User: The target is a VOC domain-containing protein, or possibly one domain of it: MPAAAPGRTFRYTGVTRGPEERGESDVIRKMQAVALDCADPVRLASFYAELLGGRVVADPDDSDWLEVHGFEGTPLALQRVDGYRPPEWPGQDHPQQLHLDFDVDDLEGEEKRALALGATVLERTDQLRPGANWRVYADPAGHPFCLCLH
The starting design is a 67-residue minibinder: MNFHQVDDNTYFAHADLSGDVLAVFNIYLDDDGDVTKIEAYASPDVDYSAELAELVEEVRADFAARR

A model of the two together, with the target as the first chain:
Amino acid sequence: MPAAAPGRTFRYTGVTRGPEERGESDVIRKMQAVALDCADPVRLASFYAELLGGRVVADPDDSDWLEVHGFEGTPLALQRVDGYRPPEWPGQDHPQQLHLDFDVDDLEGEEKRALALGATVLERTDQLRPGANWRVYADPAGHPFCLCLH
Amino acid sequence: MNFHQVDDNTYFAHADLSGDVLAVFNIYLDDDGDVTKIEAYASPDVDYSAELAELVEEVRADFAARR
Repeated sequence: MPAAAPGRTFRYTGVTRGPEERGESDVIRKMQAVALDCADPVRLASFYAELLGGRVVADPDDSDWLEVHGFEGTPLALQRVDGYRPPEWPGQDHPQQLHLDFDVDDLEGEEKRALALGATVLERTDQLRPGANWRVYADPAGHPFCLCLH
Repeated sequence: MNFHQVDDNTYFAHADLSGDVLAVFNIYLDDDGDVTKIEAYASPDVDYSAELAELVEEVRADFAARR
């Protein structure tokens, strides 16, 4: 396949591996991201960026993939899928892909913020079950997530 | 508010219309409060120039207020 274009420096891609640090033999370095399917990744990434205080990172080679970074924890990825169908919670007829749990210090305040950003309430479990300290919501793509009082 | 500070010199912002997100932006500032870079992601047909100009002014004001 093609050589470097005239006037360009050819970059050697066989550079030595990274620093010899603890864990060099490990197969997995970290959880890179958790991916959620959706119809509109811009909308969903904006929701999580605002909810989590992060920013959106685009992949210049894949317009169907956006990431949310800049918060404590594993980045989220939003993958556009043709024919996207939201999960139905609870139940298994169209089951959730995964279920995200977020720690909060102020359940009422964070609920208000999440609803203002476009979440909907699925269940206020703390009002139904003795000892429960969480509530279940759907994000704008219909994925369930919990706000859990820390 | 249609923006928040991500770290000392980085803001996330978005432009909405009737509940739809038209565009999202990462706005980067130097320590003097001058914008050094804007990354934008939007549908190809979206003209966000007026919304972005307003967001930049709001972001610059917020940055100055935090100093």
How does it sit?

Reply: Its sheet lies across a target helix and the neighbouring strand. Binder F12 rests against target S46, A49, E50, R55 and V56. Binder H4 and H14 hydrogen-bond to target E50, and binder N26 to the target's V56 backbone. Binder V6, V21, V24 and Y41 add packing. All structures and outcomes here come from computation, not laboratory measurement. Each candidate is compared with the parent, the best design so far.

User: I'm considering ordering F3L/H4F. Does it bind better or worse than the parent?

Reply: Far worse, by prediction, with no reliable placement. Binder F3 only grazes the target, but H4 hydrogen-bonds to target E50 and the A49 and G54 backbone. Phenylalanine cannot make those bonds, which may be the main cost.

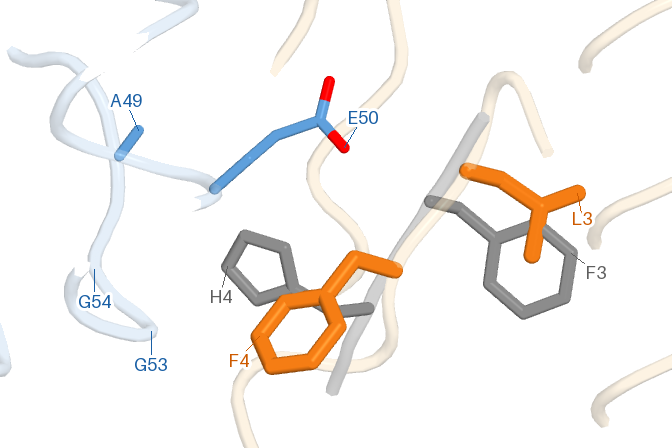
H4F/F3L near target A49, E50, G53 and G54, with old side chains gray, new ones orange and target residues blue. These views use one predicted model apiece and draw its polar contacts as dashes; a bond that most other predictions lack is treated as absent in the text.

User: Is V24I/N26G favourable or unfavourable?

Reply: Strongly unfavourable in the prediction, and the pose is uncertain. Both parent residues meet target V56. Glycine removes the amide that bonds to its backbone and may loosen the binder's strand, while isoleucine adds bulk.

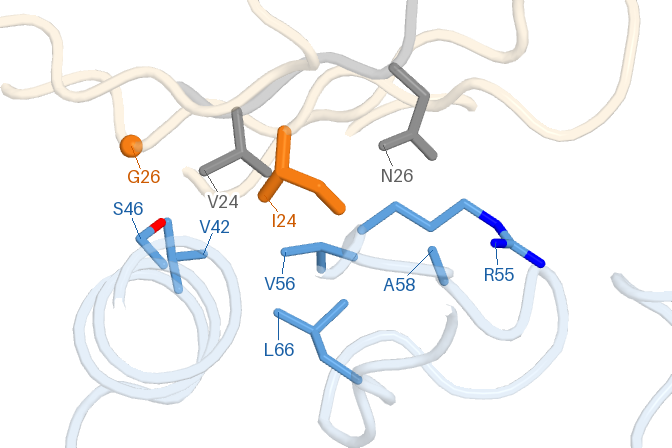
V24I/N26G with target V42, S46, R55, V56, A58 and L66.

User: What does F12M/H14W do to binding?

Reply: It weakens predicted binding, leaving no trustworthy pose. Methionine lacks F12's broad, flat face, and tryptophan may be too large for H14's place against target E50.

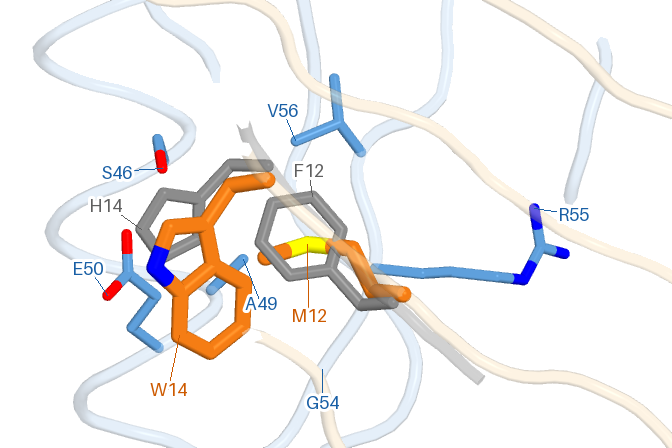
F12M/H14W beside target S46, A49, E50, R55 and V56.

User: Does L22M/A50E weaken or strengthen binding?

Reply: It strengthens predicted binding, and this candidate becomes the parent. Binder M22 reaches target R43, where leucine had no steady contact; a flexible methionine may lie well along arginine's hydrocarbon stem. Binder D20 gains a backbone hydrogen bond to that arginine, though V21 loses packing. Binder position 50 stays off the interface, but its contribution isn't separated.

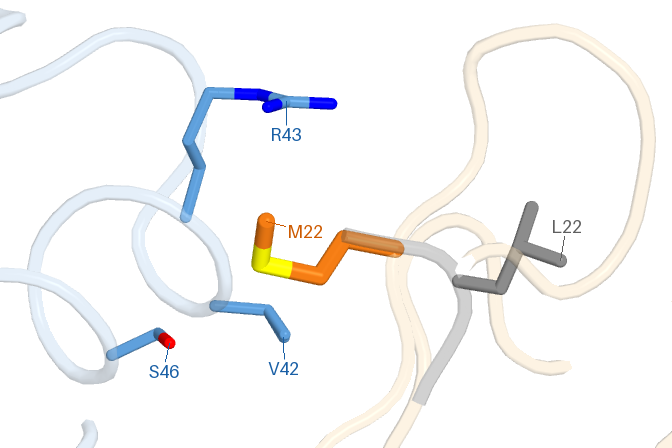
L22M with target V42, R43 and S46.

User: Would F3Y/D20G/V46G bind better or worse?

Reply: Better, as modelled, so all three changes carry forward. Binder positions 3 and 46 make no lasting contact, and G20 keeps the backbone bond to target R43. Binder D16 gains a salt bridge to that arginine, and M22 now also meets target V42. Glycine may let the strand settle, though no change is isolated.

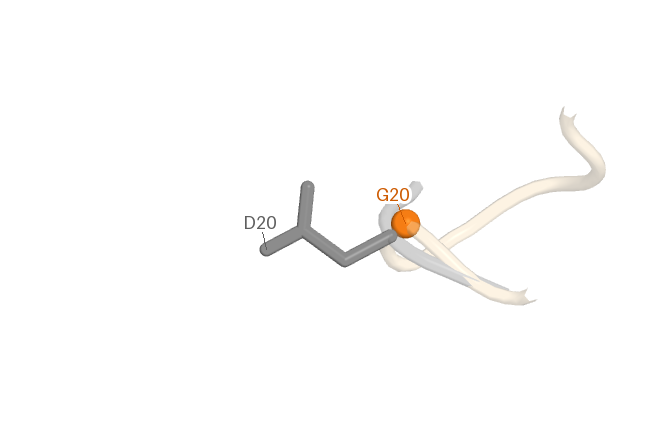
D20G, with no target residue close enough to be drawn.

User: How would you rate F12Q/V24I/P44D?

Reply: Very unfavourable, with no dependable pose predicted. Glutamine puts a polar group in place of F12's ring, a plausible cost. Binder V24, against target V42, S46 and V56, and binder P44, against target S63, are also replaced.

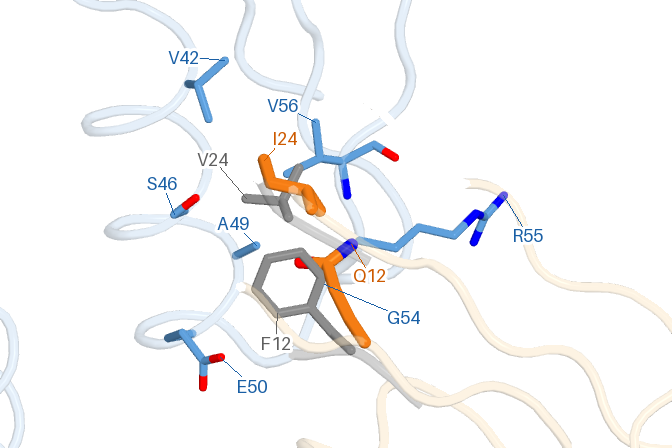
F12Q/V24I near target V42, S46, A49, E50, R55 and V56.

User: What is the effect of V6I/Y41M?

Reply: Computed binding drops sharply. Binder I6 adds contact with target R55, and M41 with target V56. However, binder F12 loses target R55, H4 loses target G53, and D16's salt bridge breaks. The new packing may displace more useful contacts.

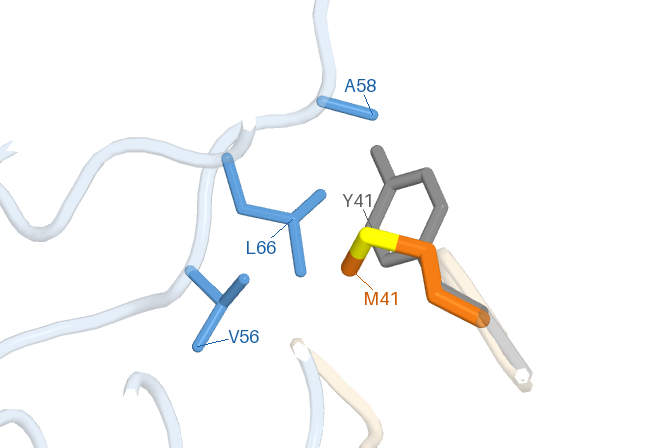
Y41M with target V56, A58 and L66.

User: Does V6R/H14E strengthen or weaken it?

Reply: It greatly weakens predicted binding. Binder R6 forms a salt bridge with target E50 and bonds to nearby backbone. But binder E14, despite bonding to target S46, puts a negative charge near that glutamate, and F12 loses some packing. Repulsion may outweigh the gains.

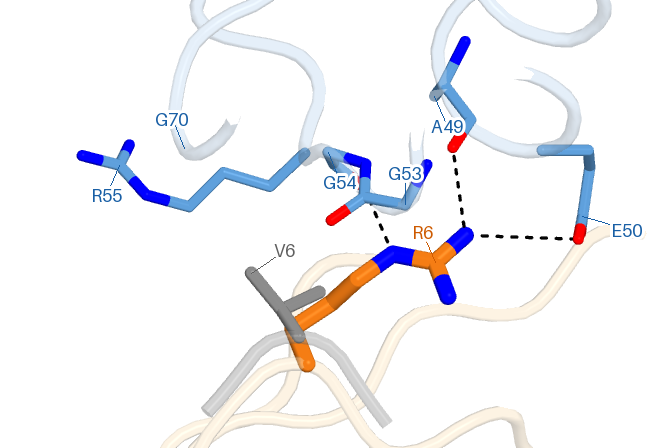
V6R near target A49, E50, G53 and G54.

User: Should I expect better or worse binding from H4N/F12R?

Reply: Expect much worse; the model cannot place it with confidence. Asparagine may fall short of H4's partners around target E50, and arginine puts a charge where F12 covers nonpolar target A49 and V56.

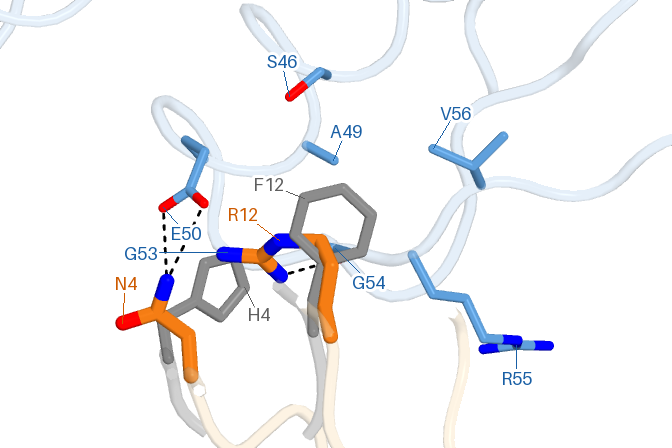
F12R/H4N with target S46, A49, E50, G54 and V56.

User: Is F12N/Y41F favourable?

Reply: It is predicted to be highly unfavourable. Binder N12 only brushes the surface that phenylalanine covered, and D16 loses its salt bridge. Binder F41 keeps target A58 and adds V56, so the vacated space at position 12 is the likelier problem.

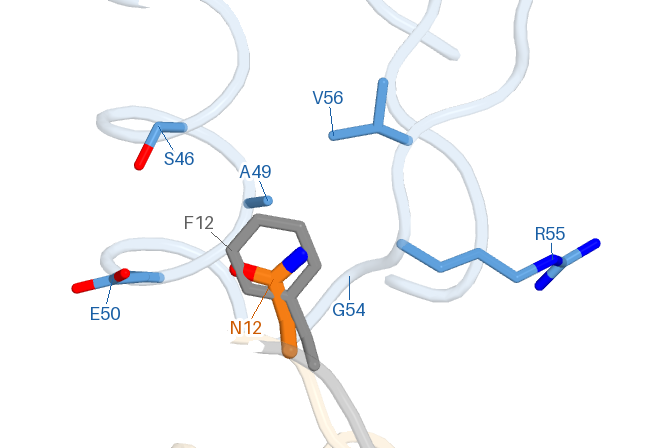
F12N beside target S46, A49, E50, R55 and V56.

User: What happens with V6I/G20V?

Reply: Modelled binding falls steeply. Binder V20 loses the backbone bond to target R43, perhaps because valine restricts the backbone. Binder I6 again reaches target R55 while F12 loses it, and D16's salt bridge goes. That repeated pattern suggests isoleucine crowds this spot.

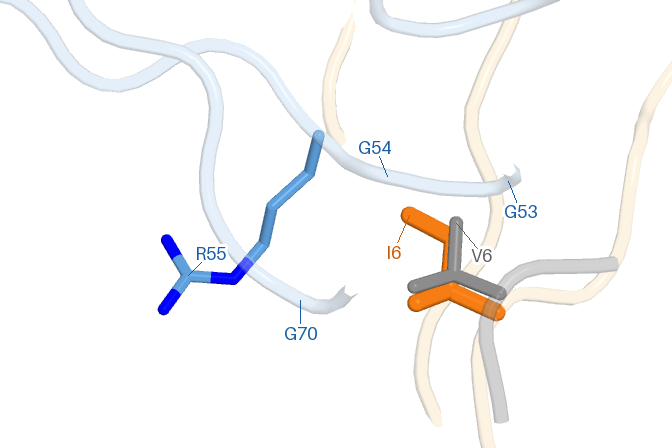
V6I with target G53, G54, R55 and G70.

User: Is binding weaker or stronger with H4R/M22V/V24I?

Reply: Much weaker, by prediction. Binder R4 makes a salt bridge with target E50, and I24 keeps valine's partners. But the shorter V22 loses target V42, F12 loses target S46, and D16's salt bridge disappears. An attractive new charge pair apparently cannot compensate.

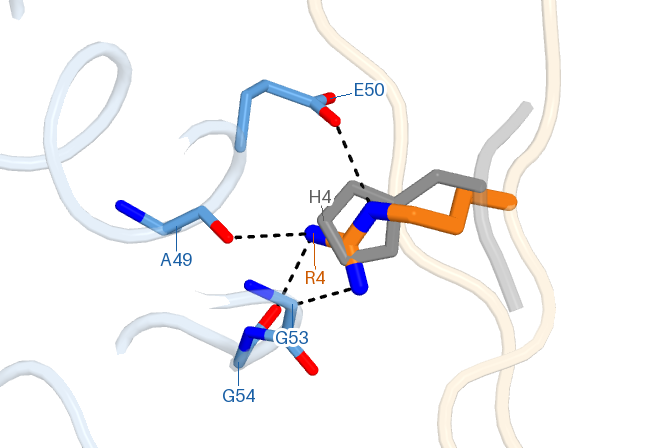
H4R near target A49, E50, G53 and G54.

User: If I order F12K/N26K/A42R, is that better or worse?

Reply: Far worse in the model, without a credible pose. The lysines replace F12's ring and N26's amide, both next to target R55, where positive charges may be repelled. Binder A42 had only marginal contact.

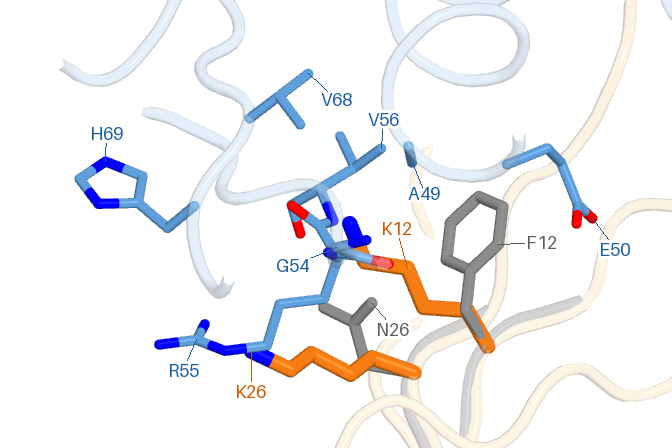
F12K/N26K, laid onto the parent's pose, near target E50, R55 and V56.

User: Is T10R/D16R/Y41N favourable or unfavourable?

Reply: Markedly unfavourable as computed, and no placement is convincing. Binder D16 pairs with target R43, so reversing its charge probably brings repulsion. Binder R10 adds positive charge near target R55, and N41 removes the ring against target A58.

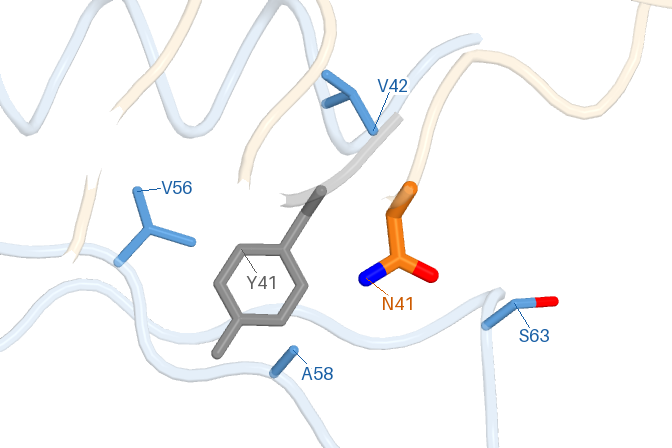
Y41N with target V42, V56, A58 and S63.

User: What does F12N/A23M/Y28F do?

Reply: It severely weakens predicted binding, and the pose shifts. Binder N12 again only skims the target, while M23 and F28 make no steady contact. Binder D16's salt bridge and some packing by H14 and M22 are lost, consistent with F12 seating the sheet.

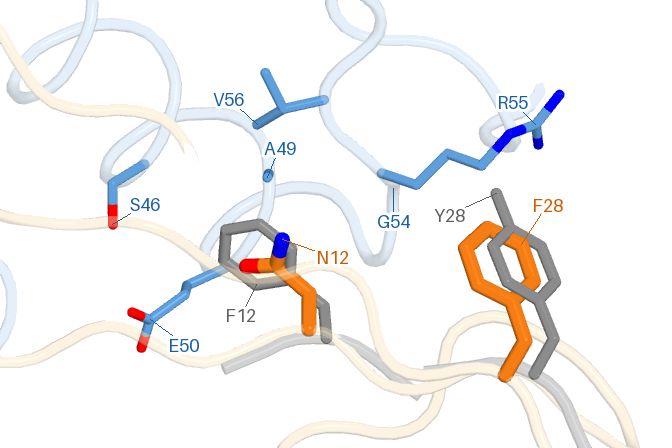
F12N/Y28F near target S46, A49, E50, R55 and V56.

User: Does M22L/N26W/Y41F weaken or strengthen binding?

Reply: It weakens predicted binding greatly, and the pose is unresolved. Tryptophan may be too bulky where binder N26 bonds to the target's V56 backbone. Position 22 also reverts to leucine, which had no steady contact, and position 41 loses its hydroxyl.

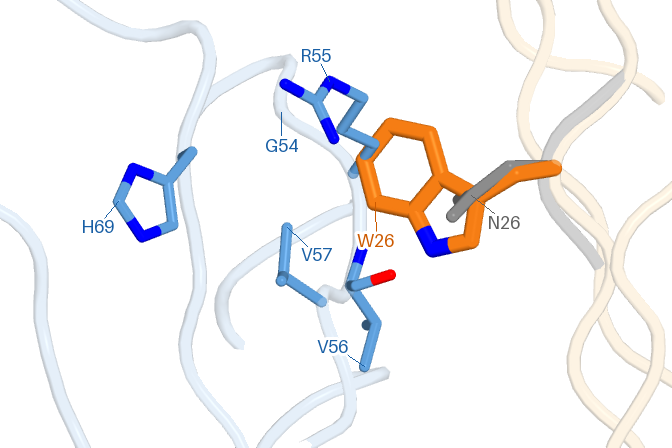
N26W, laid onto the parent's pose, near target G54, R55 and V56.

User: Does H14R/D16E bind better or worse?

Reply: Better, by prediction, making it the new parent. Binder R14 gives up histidine's hydrogen bond to target E50 but still lies against it, and bonds to target S46 and the L117 backbone. Binder E16 keeps the salt bridge with target R43. Arginine's reach plausibly helps, though the longer acid may contribute.

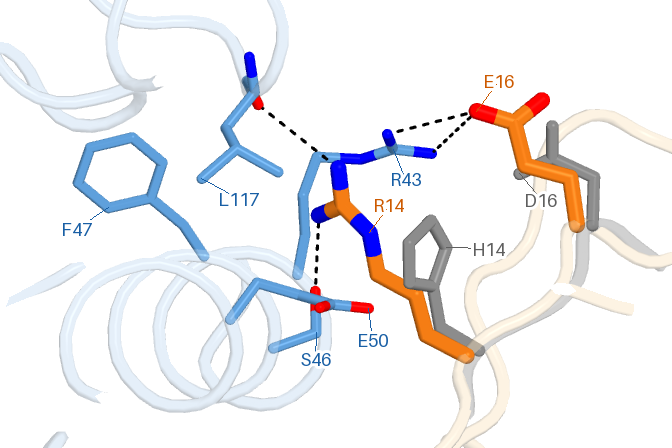
H14R/D16E with target R43, S46, F47, E50 and L117.

User: How does R14F/N26Q rate?

Reply: Strongly unfavourable in the model, which finds no reliable pose. Phenylalanine cannot make R14's hydrogen bonds, and glutamine's extra carbon may misplace the amide that meets the target's V56 backbone.

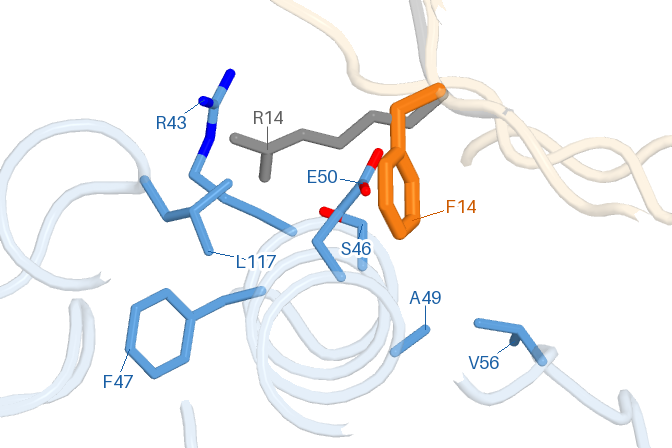
R14F, laid onto the parent's pose, near target S46, E50 and L117.

User: What does V6I/R14Q/A42K do to binding?

Reply: Predicted binding drops a long way. Binder Q14 keeps target S46 and E50 but loses the L117 backbone bond, and is uncharged. Binder I6 trades target G70 for R55, while Y28 loses its hydrogen bond to that arginine. Binder K42 stays peripheral. Shorter reach at 14 and crowding at 6 could both matter.

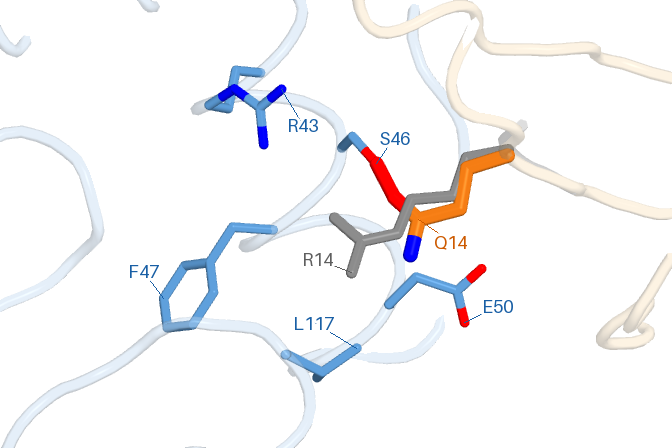
R14Q with target R43, S46, F47, E50 and L117.

User: Which design is best overall?

Reply: The one carrying F3Y/H14R/D16E/D20G/L22M/V46G/A50E, predicted to bind far better than the start, with a confidently modelled interface: MNYHQVDDNTYFARAELSGGVMAVFNIYLDDDGDVTKIEAYASPDGDYSEELAELVEEVRADFAARR

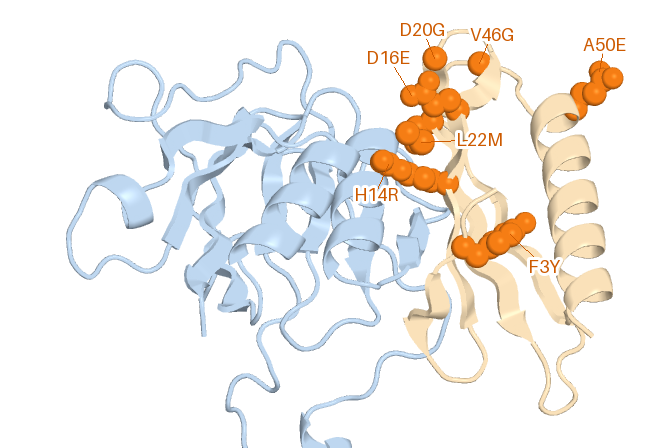
The whole final complex, target pale blue and binder pale orange, with side chains that differ from the start as orange spheres.

User: So what does this target want from a binder?

Reply: Every candidate combines changes, so single-position preferences are inferences. The predictions favor phenylalanine at binder position 12, spanning the target's helix and strand, with compact valines at 6 and 24. Around it they favor well-placed hydrogen bonds: H4 to target E50 and nearby backbone, N26 to the target's V56 backbone, and a long R14 to target S46 and the L117 backbone. Target R43 suits an acid at binder position 16, a backbone bond from G20 and a flexible M22 alongside. Binder Y41 covers target V42, A58 and L66.

The predictions argue against polar or charged residues at binder position 12, isoleucine at 6 or 24, and resizing 26. They also disfavor an acid facing target E50 or a base facing target R43, and extra contacts that come at the expense of those already seating the sheet.